Reading a nanobody interface on a Rieske protein

A proline sits in a surface loop of our target, a Rieske domain-containing protein from bacteria, between a short helix and a pair of glycines. Our binder is a nanobody placed over this patch. Every structure and binding outcome here comes from prediction, and none has been measured.

Target sequence: MSAFVKAARVAELAPGTMKQVAIGPRRVLLANVGGQFFAVDDTCTHEDASLSRGVLRGEWVKCPLHGSRFNVRTGEVVEDPASETLATYPVRIEGDEVWIGTPS

Starting nanobody: EVQLVESGGGVVQPGGSLRLSCAASGFTSNNYYAYWYRQAAGIERELIASIINKGSTYYVDSVKGRFTISRDNSENTMYLQMNSLRAEDTGLYYCAKFDLSLAGKSDDPNANLYWGQGTLVTVSS

Computed backbone of the complex, before any changes:
């Protein structure tokens, strides 16, 4: 069971963009990919870099430090040096609000 | 073919006002989000205002209270009213539209985002 919290307004995040949001102690990357919203851990699993400060292309985010790439839909590593997946978070859209759940 | 055309840019003194228009052709959906971006020299294009569903808007802090985004679906046109202009508002202004009817239907997630060519706004000090 996940606890959902408001993380952003839909209008804040145009397609093809991402931002970091705080969900309690967690730093979460929220991405708008073609009108669909995805949420993953914002911290690169290779070294502690903020993925939201990198580049979003389609479903892929590239870490700004050493260039690891992750799929924001699944959290999967798609380009080394990272080897561990990102945690993903459920996203709900309610009216003009983006809500993110934390895994329980 | 979808085309967005901005108009209304020009030279204006600080404190002045401009109204930018973005007319769409070939765009038949009334189910869309609308955006204004600007690009000052030497920096990346930035989102400054958006409107989704009638009445839900967003503005970056640097323009909030001075700029108003609106749309008129019957004319397939969106607008940016810019008041109390400052020198730092100088730049190329782009409109963009995202067609919600096509969301999730393309291999390219950016295929449903349409851009205009830009209109130049110069606030001379």
């Amino acid at each position: 069971m996940s606890a959902f919290v408001k993380a952003a307004r839909v209008a804040e995040l145009a397609p093809g963009t991402m931002k970091q949001v705080a969900i309690g102690p967690r730093r979460v990357l929220l991405a708008n990919v073609g009108g669909q919203f995805f949420a993953v851990d914002d911290t690169c699993t290779h070294e502690d870099a903020s993925l939201s400060r990198g580049v979003l292309r389609g479903e892929w985010v590239k870490c700004p430090l050493h260039g690891s790439r992750f799929n924001v839909r699944t959290g999967e590593v798609v380009e080394d040096p990272a080897s561990e997946t990102l945690a993903t978070y459920p996203v709900r859209i309610e009216g003009d609000e983006v809500w993110i759940g934390t895994p329980s | 073919e979808v085309q967005l055309v901005e108009s209304g840019g020009g030279v204006v003194q600080p404190g002045g006002s401009l109204r930018l228009s973005c007319a769409a052709s070939g765009f038949t959906s009334n189910n869309y989000y609308a955006y204004w971006y600007r690009q000052a020299a030497g920096i990346e294009r930035e989102l400054i205002a958006s409107i989704i569903n009638k009445g839900s808007t967003y503005y970056v802090d640097s323009v909030k209270g001075r700029f108003t985004i609106s749309r008129d679906n019957s004319e397939n046109t969106m607008y940016l009213q810019m008041n109390s202009l400052r020198a730092e508002d100088t730049g190329l202004y782009y409109c963009a539209k995202f067609d919600l009817s096509l969301a999730g239907k393309s291999d390219d997630p950016n295929a449903n985002l349409y851009w205009g060519q830009g209109t130049l706004v110069t606030v001379s000090s």

Numbering runs sequentially along each chain and follows no antibody scheme. At the start, the nanobody's CDR1 loop rests Y33 on target V10 and Y35 on target A14 and P15. CDR2 covers the target's helix, V10 to E12, along with R9 and D96. In CDR3, F98 lies against target P15, G34 and G35.

Round 1 tries N110S in CDR3, where the asparagine just grazes target G16. Is this swap bad news for binding?

Result: No, the prediction is neutral. The serine holds no steady contact, so the graze probably matters little. N110 stays.

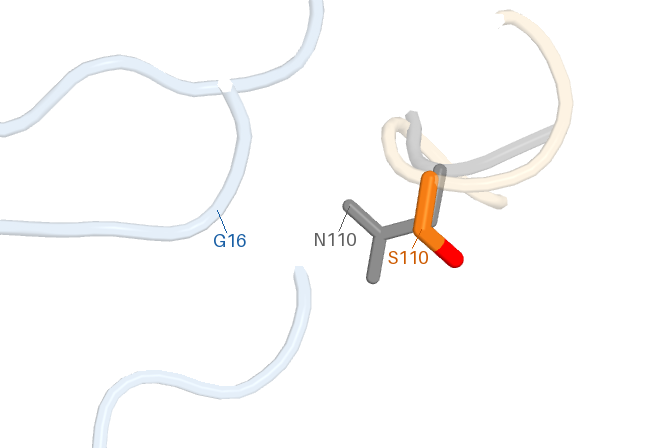
N110S near target G16, with the old side chain gray, the new one orange and the target blue. Each close-up shows one of several predicted models, with close polar atoms joined by dashes; the description keeps to bonds found in a majority of the models.

Round 2 makes L113V, shortening a CDR3 leucine that brushes target P15. Is binding lower or higher afterward?

Result: Predicted binding is lower, and the nanobody cannot be placed with confidence. So light a contact hardly explains the loss, though leucine's reach may matter. L113 stays.

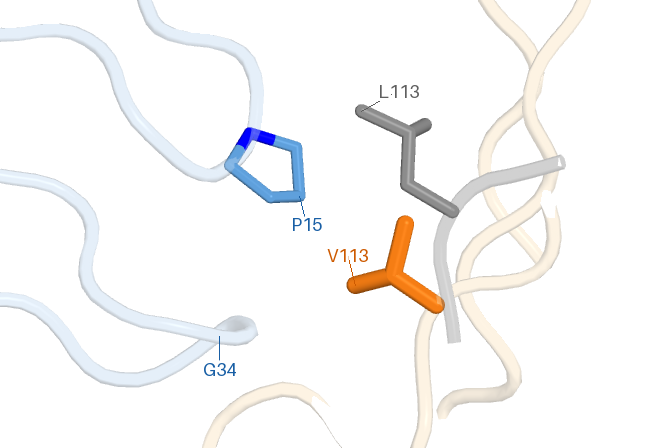
L113V beside target P15 and G34.

Round 3 brings A103V to CDR3, where the alanine only skims target G34. Does it do anything to binding at all?

Result: Yes, it strengthens predicted binding. The valine settles against target G35. Glycine leaves its backbone exposed, and a somewhat larger nonpolar group probably covers it better. This becomes the best design so far.

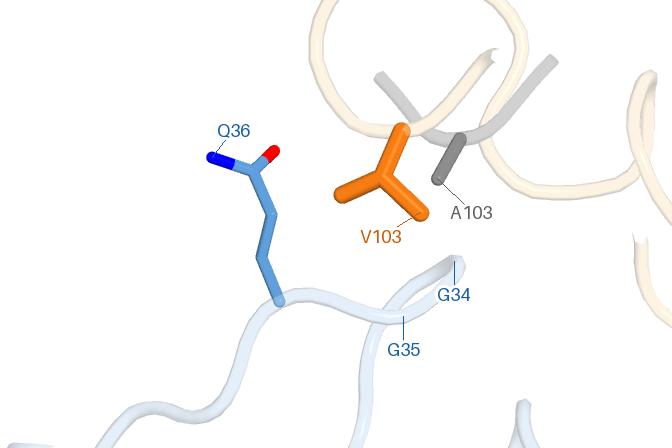
A103V with target G34, G35 and Q36.

Round 4 concerns CDR2's S56, which touches and hydrogen-bonds to target D96. Suppose S56R is present. Does the nanobody become a poorer binder?

Result: Yes, a far poorer one in the prediction, with no reliable pose. Arginine could pair with aspartate, but here it may be too long, or repelled by target R9. S56 stays.

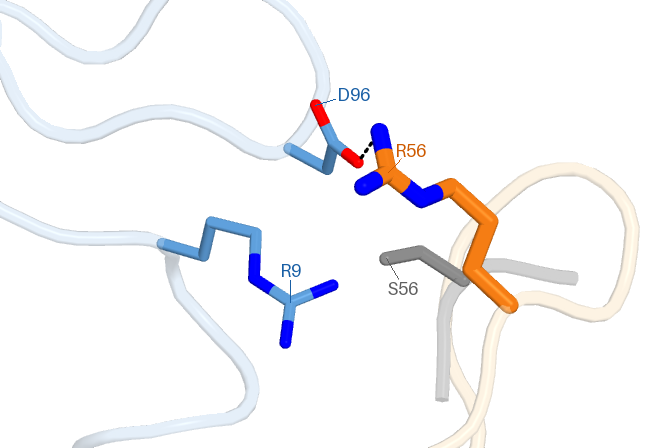
S56R with target R9 and D96.

Round 5 combines S50Y, F98L and P109W. In CDR2, S50 hydrogen-bonds to the backbone of target A11. In CDR3, F98 covers target P15 and the glycine pair, and P109 meets target V33. How does this compare with the best design so far?

Result: It is predicted to do far worse, and is dropped. No convincing complex forms. Two new bulky rings may crowd the interface, but no single swap can be blamed.

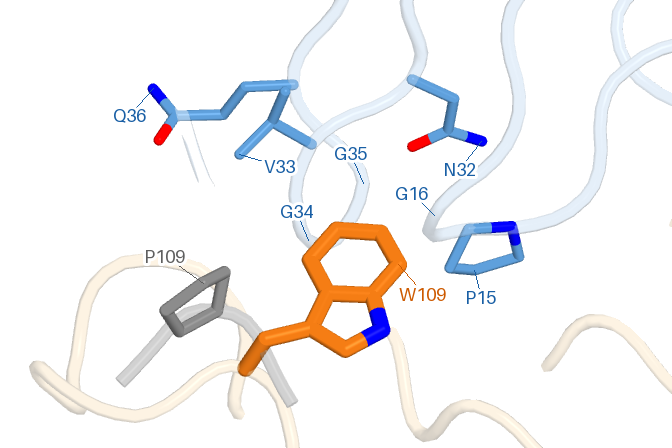
P109W laid onto the earlier pose, near target P15, G16 and N32 through Q36.

Round 6 joins K54S in CDR2 with L100V and S106P in CDR3. K54 grazes target G95, while the other two have no lasting target contact. Is this bad news for binding?

Result: No, good news: predicted binding rises, and all three swaps carry forward. S54 brushes target D96, while V100 and P106 still hold no steady contact. The contacts do not explain the gain. Proline might stiffen the loop, but the credit belongs to the group.

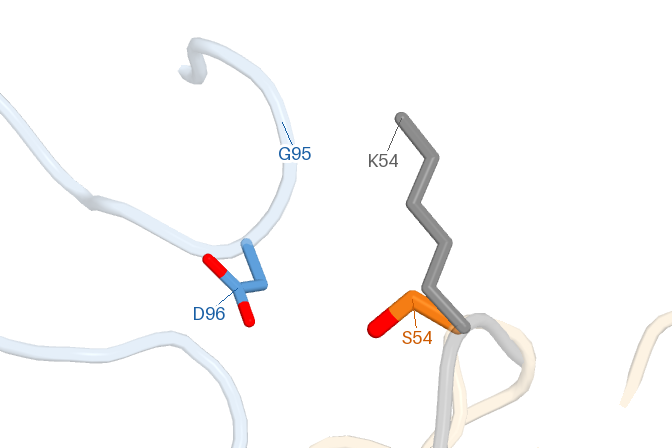
K54S beside target G95 and D96.

Round 7 tries Y58N, replacing a CDR2 ring that leans on target A11 and E12. Is binding lower or higher?

Result: Neither; computed binding is essentially the same. The asparagine keeps both contacts and also touches and hydrogen-bonds to target R9, while binder S56 loses its bond to that arginine. The trade appears to cancel out, and Y58 stays.

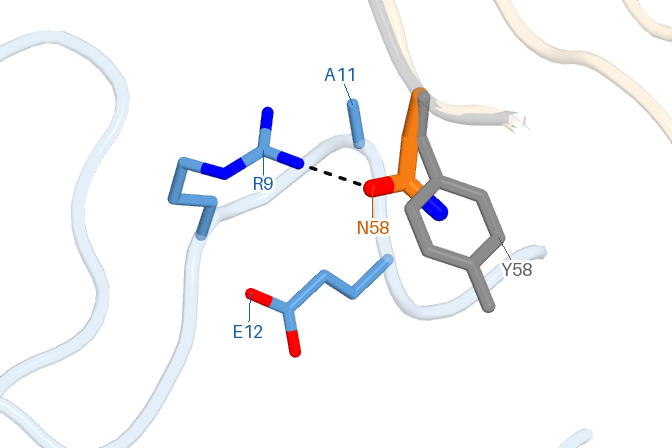
Y58N with target R9, A11 and E12.

Round 8 makes Y35K, I52W and Y58D. Y35 rests on target A14 and P15, CDR2's I52 on target V10, A11 and D96, and Y58 on target A11 and E12. Do these swaps affect binding at all?

Result: Yes, they greatly weaken predicted binding, leaving no trustworthy pose. Lysine on a nonpolar patch, an oversized tryptophan or aspartate beside the negative target E12 could each be responsible. None is kept.

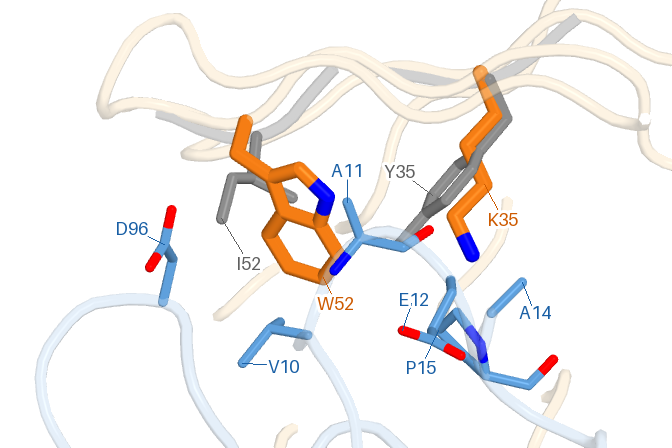
I52W and Y35K laid onto the earlier pose, with target V10, A11, E12, A14, P15 and D96.

Round 9 turns to binder P109, which now lies against target V33 and G34. Suppose P109N is present. Is the nanobody a poorer binder?

Result: No, it is predicted to be about as good as before. The asparagine makes no stable contact, which suggests that the proline's contacts contribute little. P109 stays.

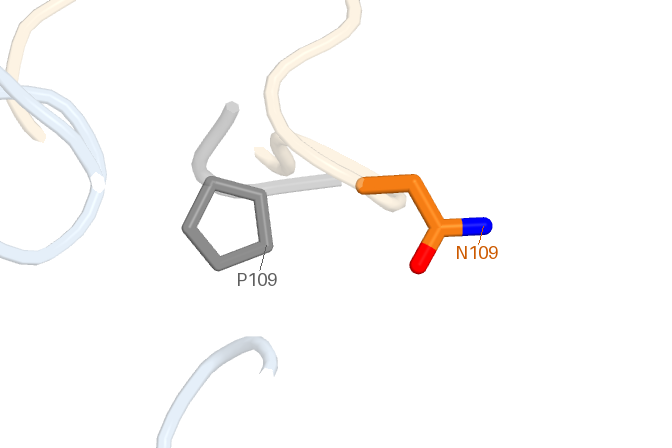
P109N, with the old binder laid onto the new pose and no target residue close enough to draw.

Round 10 tries F98Y, adding a hydroxyl to the binder ring that covers target P15, G34 and G35. How does it compare with the best design so far?

Result: It is predicted to fall far short. The tyrosine keeps those contacts and adds hydrogen bonds to the backbones of both glycines, but binder V103 loses its hold on target G35. Fitting the hydroxyl in may displace the loop, a reminder that new hydrogen bonds need not be a net gain. The swap is dropped.

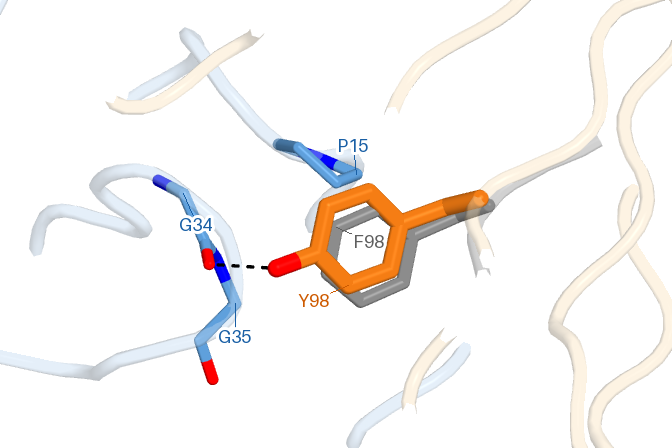
F98Y against target P15, G34 and G35.

Round 11 combines Y58R, V103A and P109Y. Y58 sits on target A11 and E12, V103 on target G35, and P109 on target V33 and G34. Is this bad news for binding?

Result: Yes, predicted binding suffers badly, and the placement becomes uncertain. V103A undoes an earlier gain and may contribute, but its effect cannot be separated from the others. All three are discarded.

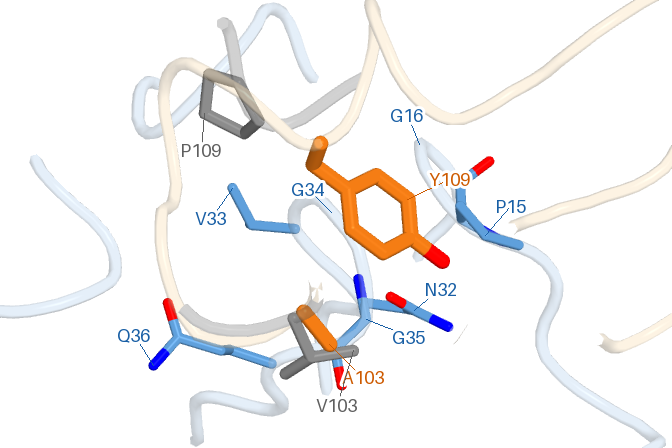
P109Y and V103A laid onto the earlier pose, near target P15, G16 and N32 through Q36.

Round 12 makes F98V, exchanging the ring over target P15, G34 and G35 for a small branched side chain. Is binding lower or higher?

Result: Predicted binding is higher, making this the best design so far. V98 touches only target G35, but the nanobody's framework joins in: Y37 hydrogen-bonds to the backbone of target P15, E44 forms a salt bridge with target R57, and L47 meets target A14. Binder S56 no longer rests on target D96, nor V103 on target G35. Less bulk probably lets the nanobody reseat itself, which fits the poor showing of the larger tyrosine. Leucine, tried only alongside other swaps, cannot test this idea.

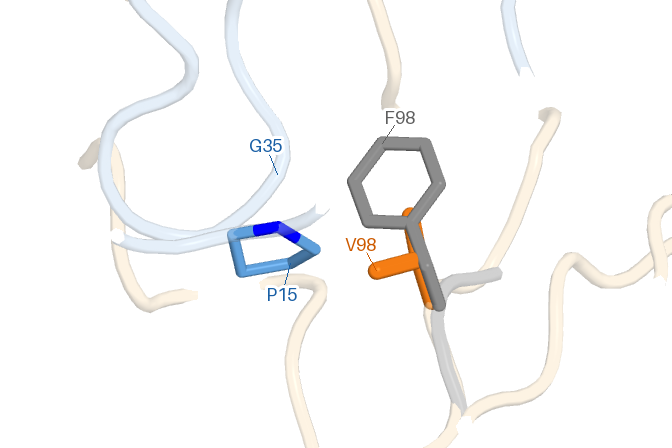
F98V near target P15 and G35, with the old binder laid onto the new pose.

Round 13 brings S54K, Y58F and N112Y. S54 now hydrogen-bonds to target D96, Y58 leans on target A11 and E12, and CDR3's N112 skims target G34, G35 and Q36. Does binding change at all?

Result: Yes, modelled binding weakens sharply, with no dependable pose. Losing the serine's bond or forcing a ring against the glycine loop could explain it, and the missing hydroxyl at 58 may also matter. The set is dropped.

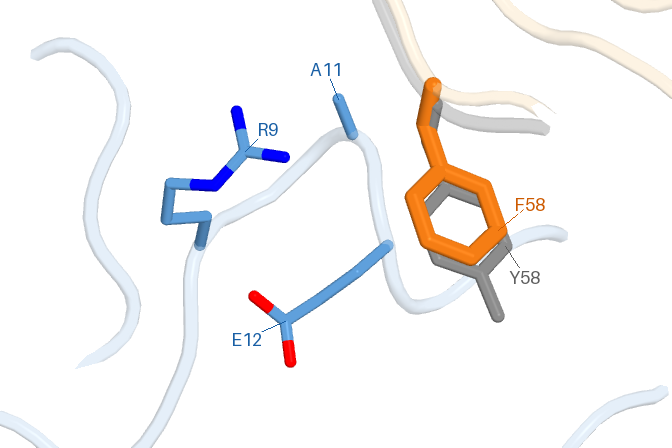
Y58F with target R9, A11 and E12.

Round 14 looks at binder S50, which nestles against target A11 and hydrogen-bonds to its backbone. Suppose S50L is present. Does the nanobody become a poorer binder?

Result: Yes, it is expected to be far poorer, and no clear pose emerges. Leucine's side chain cannot make that bond and is probably too large for the space. S50 stays.

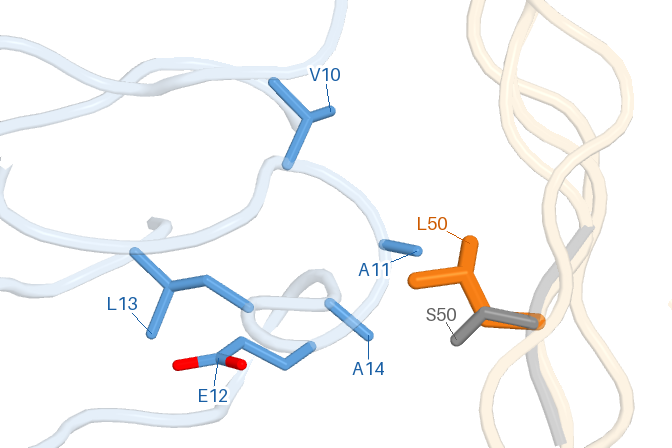
S50L laid onto the earlier pose, beside target V10 through A14.

Round 15 joins Y35E, S50T and N112D. Y35 covers target A14 and P15, S50 bonds to target A11, and N112 lightly meets target G34 through Q36. How does this compare with the best design so far?

Result: It is predicted to do much worse, without a credible pose, and is set aside. New negative charges facing nonpolar groups and backbone may be costly, and threonine's extra methyl may not fit. The causes cannot be untangled.

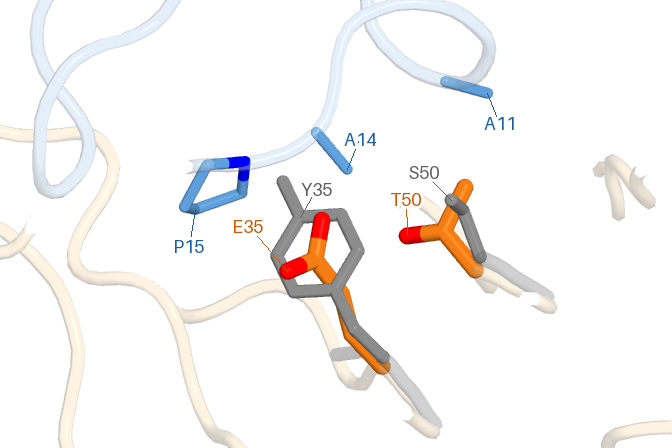
Y35E and S50T laid onto the earlier pose, with target A11, A14 and P15.

Round 16 tries I52H, where the isoleucine fits against target V10, A11 and D96. Is this bad news for binding?

Result: Yes, predicted binding falls steeply, and the complex has no settled arrangement. A flat, polar ring probably suits the valine and alanine less well than a branched hydrocarbon does. I52 stays.

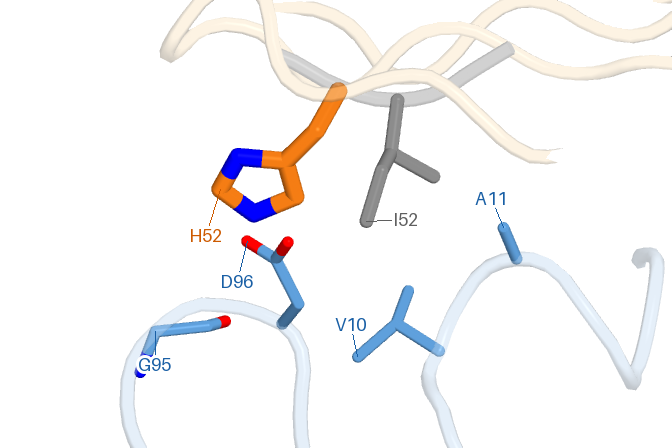
I52H with target V10, A11, G95 and D96.

The overall best is the design from round 12, carrying K54S, F98V, L100V, A103V and S106P. It is predicted to bind far better than the start, with a confidently modelled interface.

Final sequence: EVQLVESGGGVVQPGGSLRLSCAASGFTSNNYYAYWYRQAAGIERELIASIINSGSTYYVDSVKGRFTISRDNSENTMYLQMNSLRAEDTGLYYCAKVDVSLVGKPDDPNANLYWGQGTLVTVSS

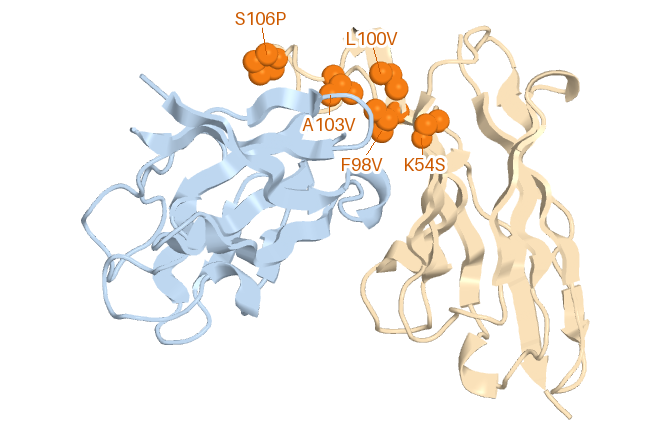
The whole final complex, with the target pale blue, the binder pale orange and side chains that differ from the start as orange spheres.

So what does this target want? At its helix, the predictions favor a small hydrogen-bonding serine at binder position 50 and a branched, nonpolar isoleucine at 52. Nearby, binder S54 bonds to target D96. Binder tyrosines 33, 35 and 58 cover target V10, A11, E12, A14 and P15, although asparagine serves about as well at 58 where it is tried.

At the target's proline and glycine pair, the predictions favor modest nonpolar side chains: valine at binder positions 98 and 103, and leucine at 113. In that arrangement V103 rests on target F37, the CDR3 backbone hydrogen-bonds to target Q36, and framework Y37, E44 and L47 widen the interface. Binder positions 109 and 110 each tolerate a small polar replacement.

The predictions argue against leucine at binder position 50, histidine at 52, arginine at 56, tyrosine at 98 and valine at 113, and against adding several bulky or charged groups at once. They favor compact side chains that appear to let the nanobody sit close to the target's backbone.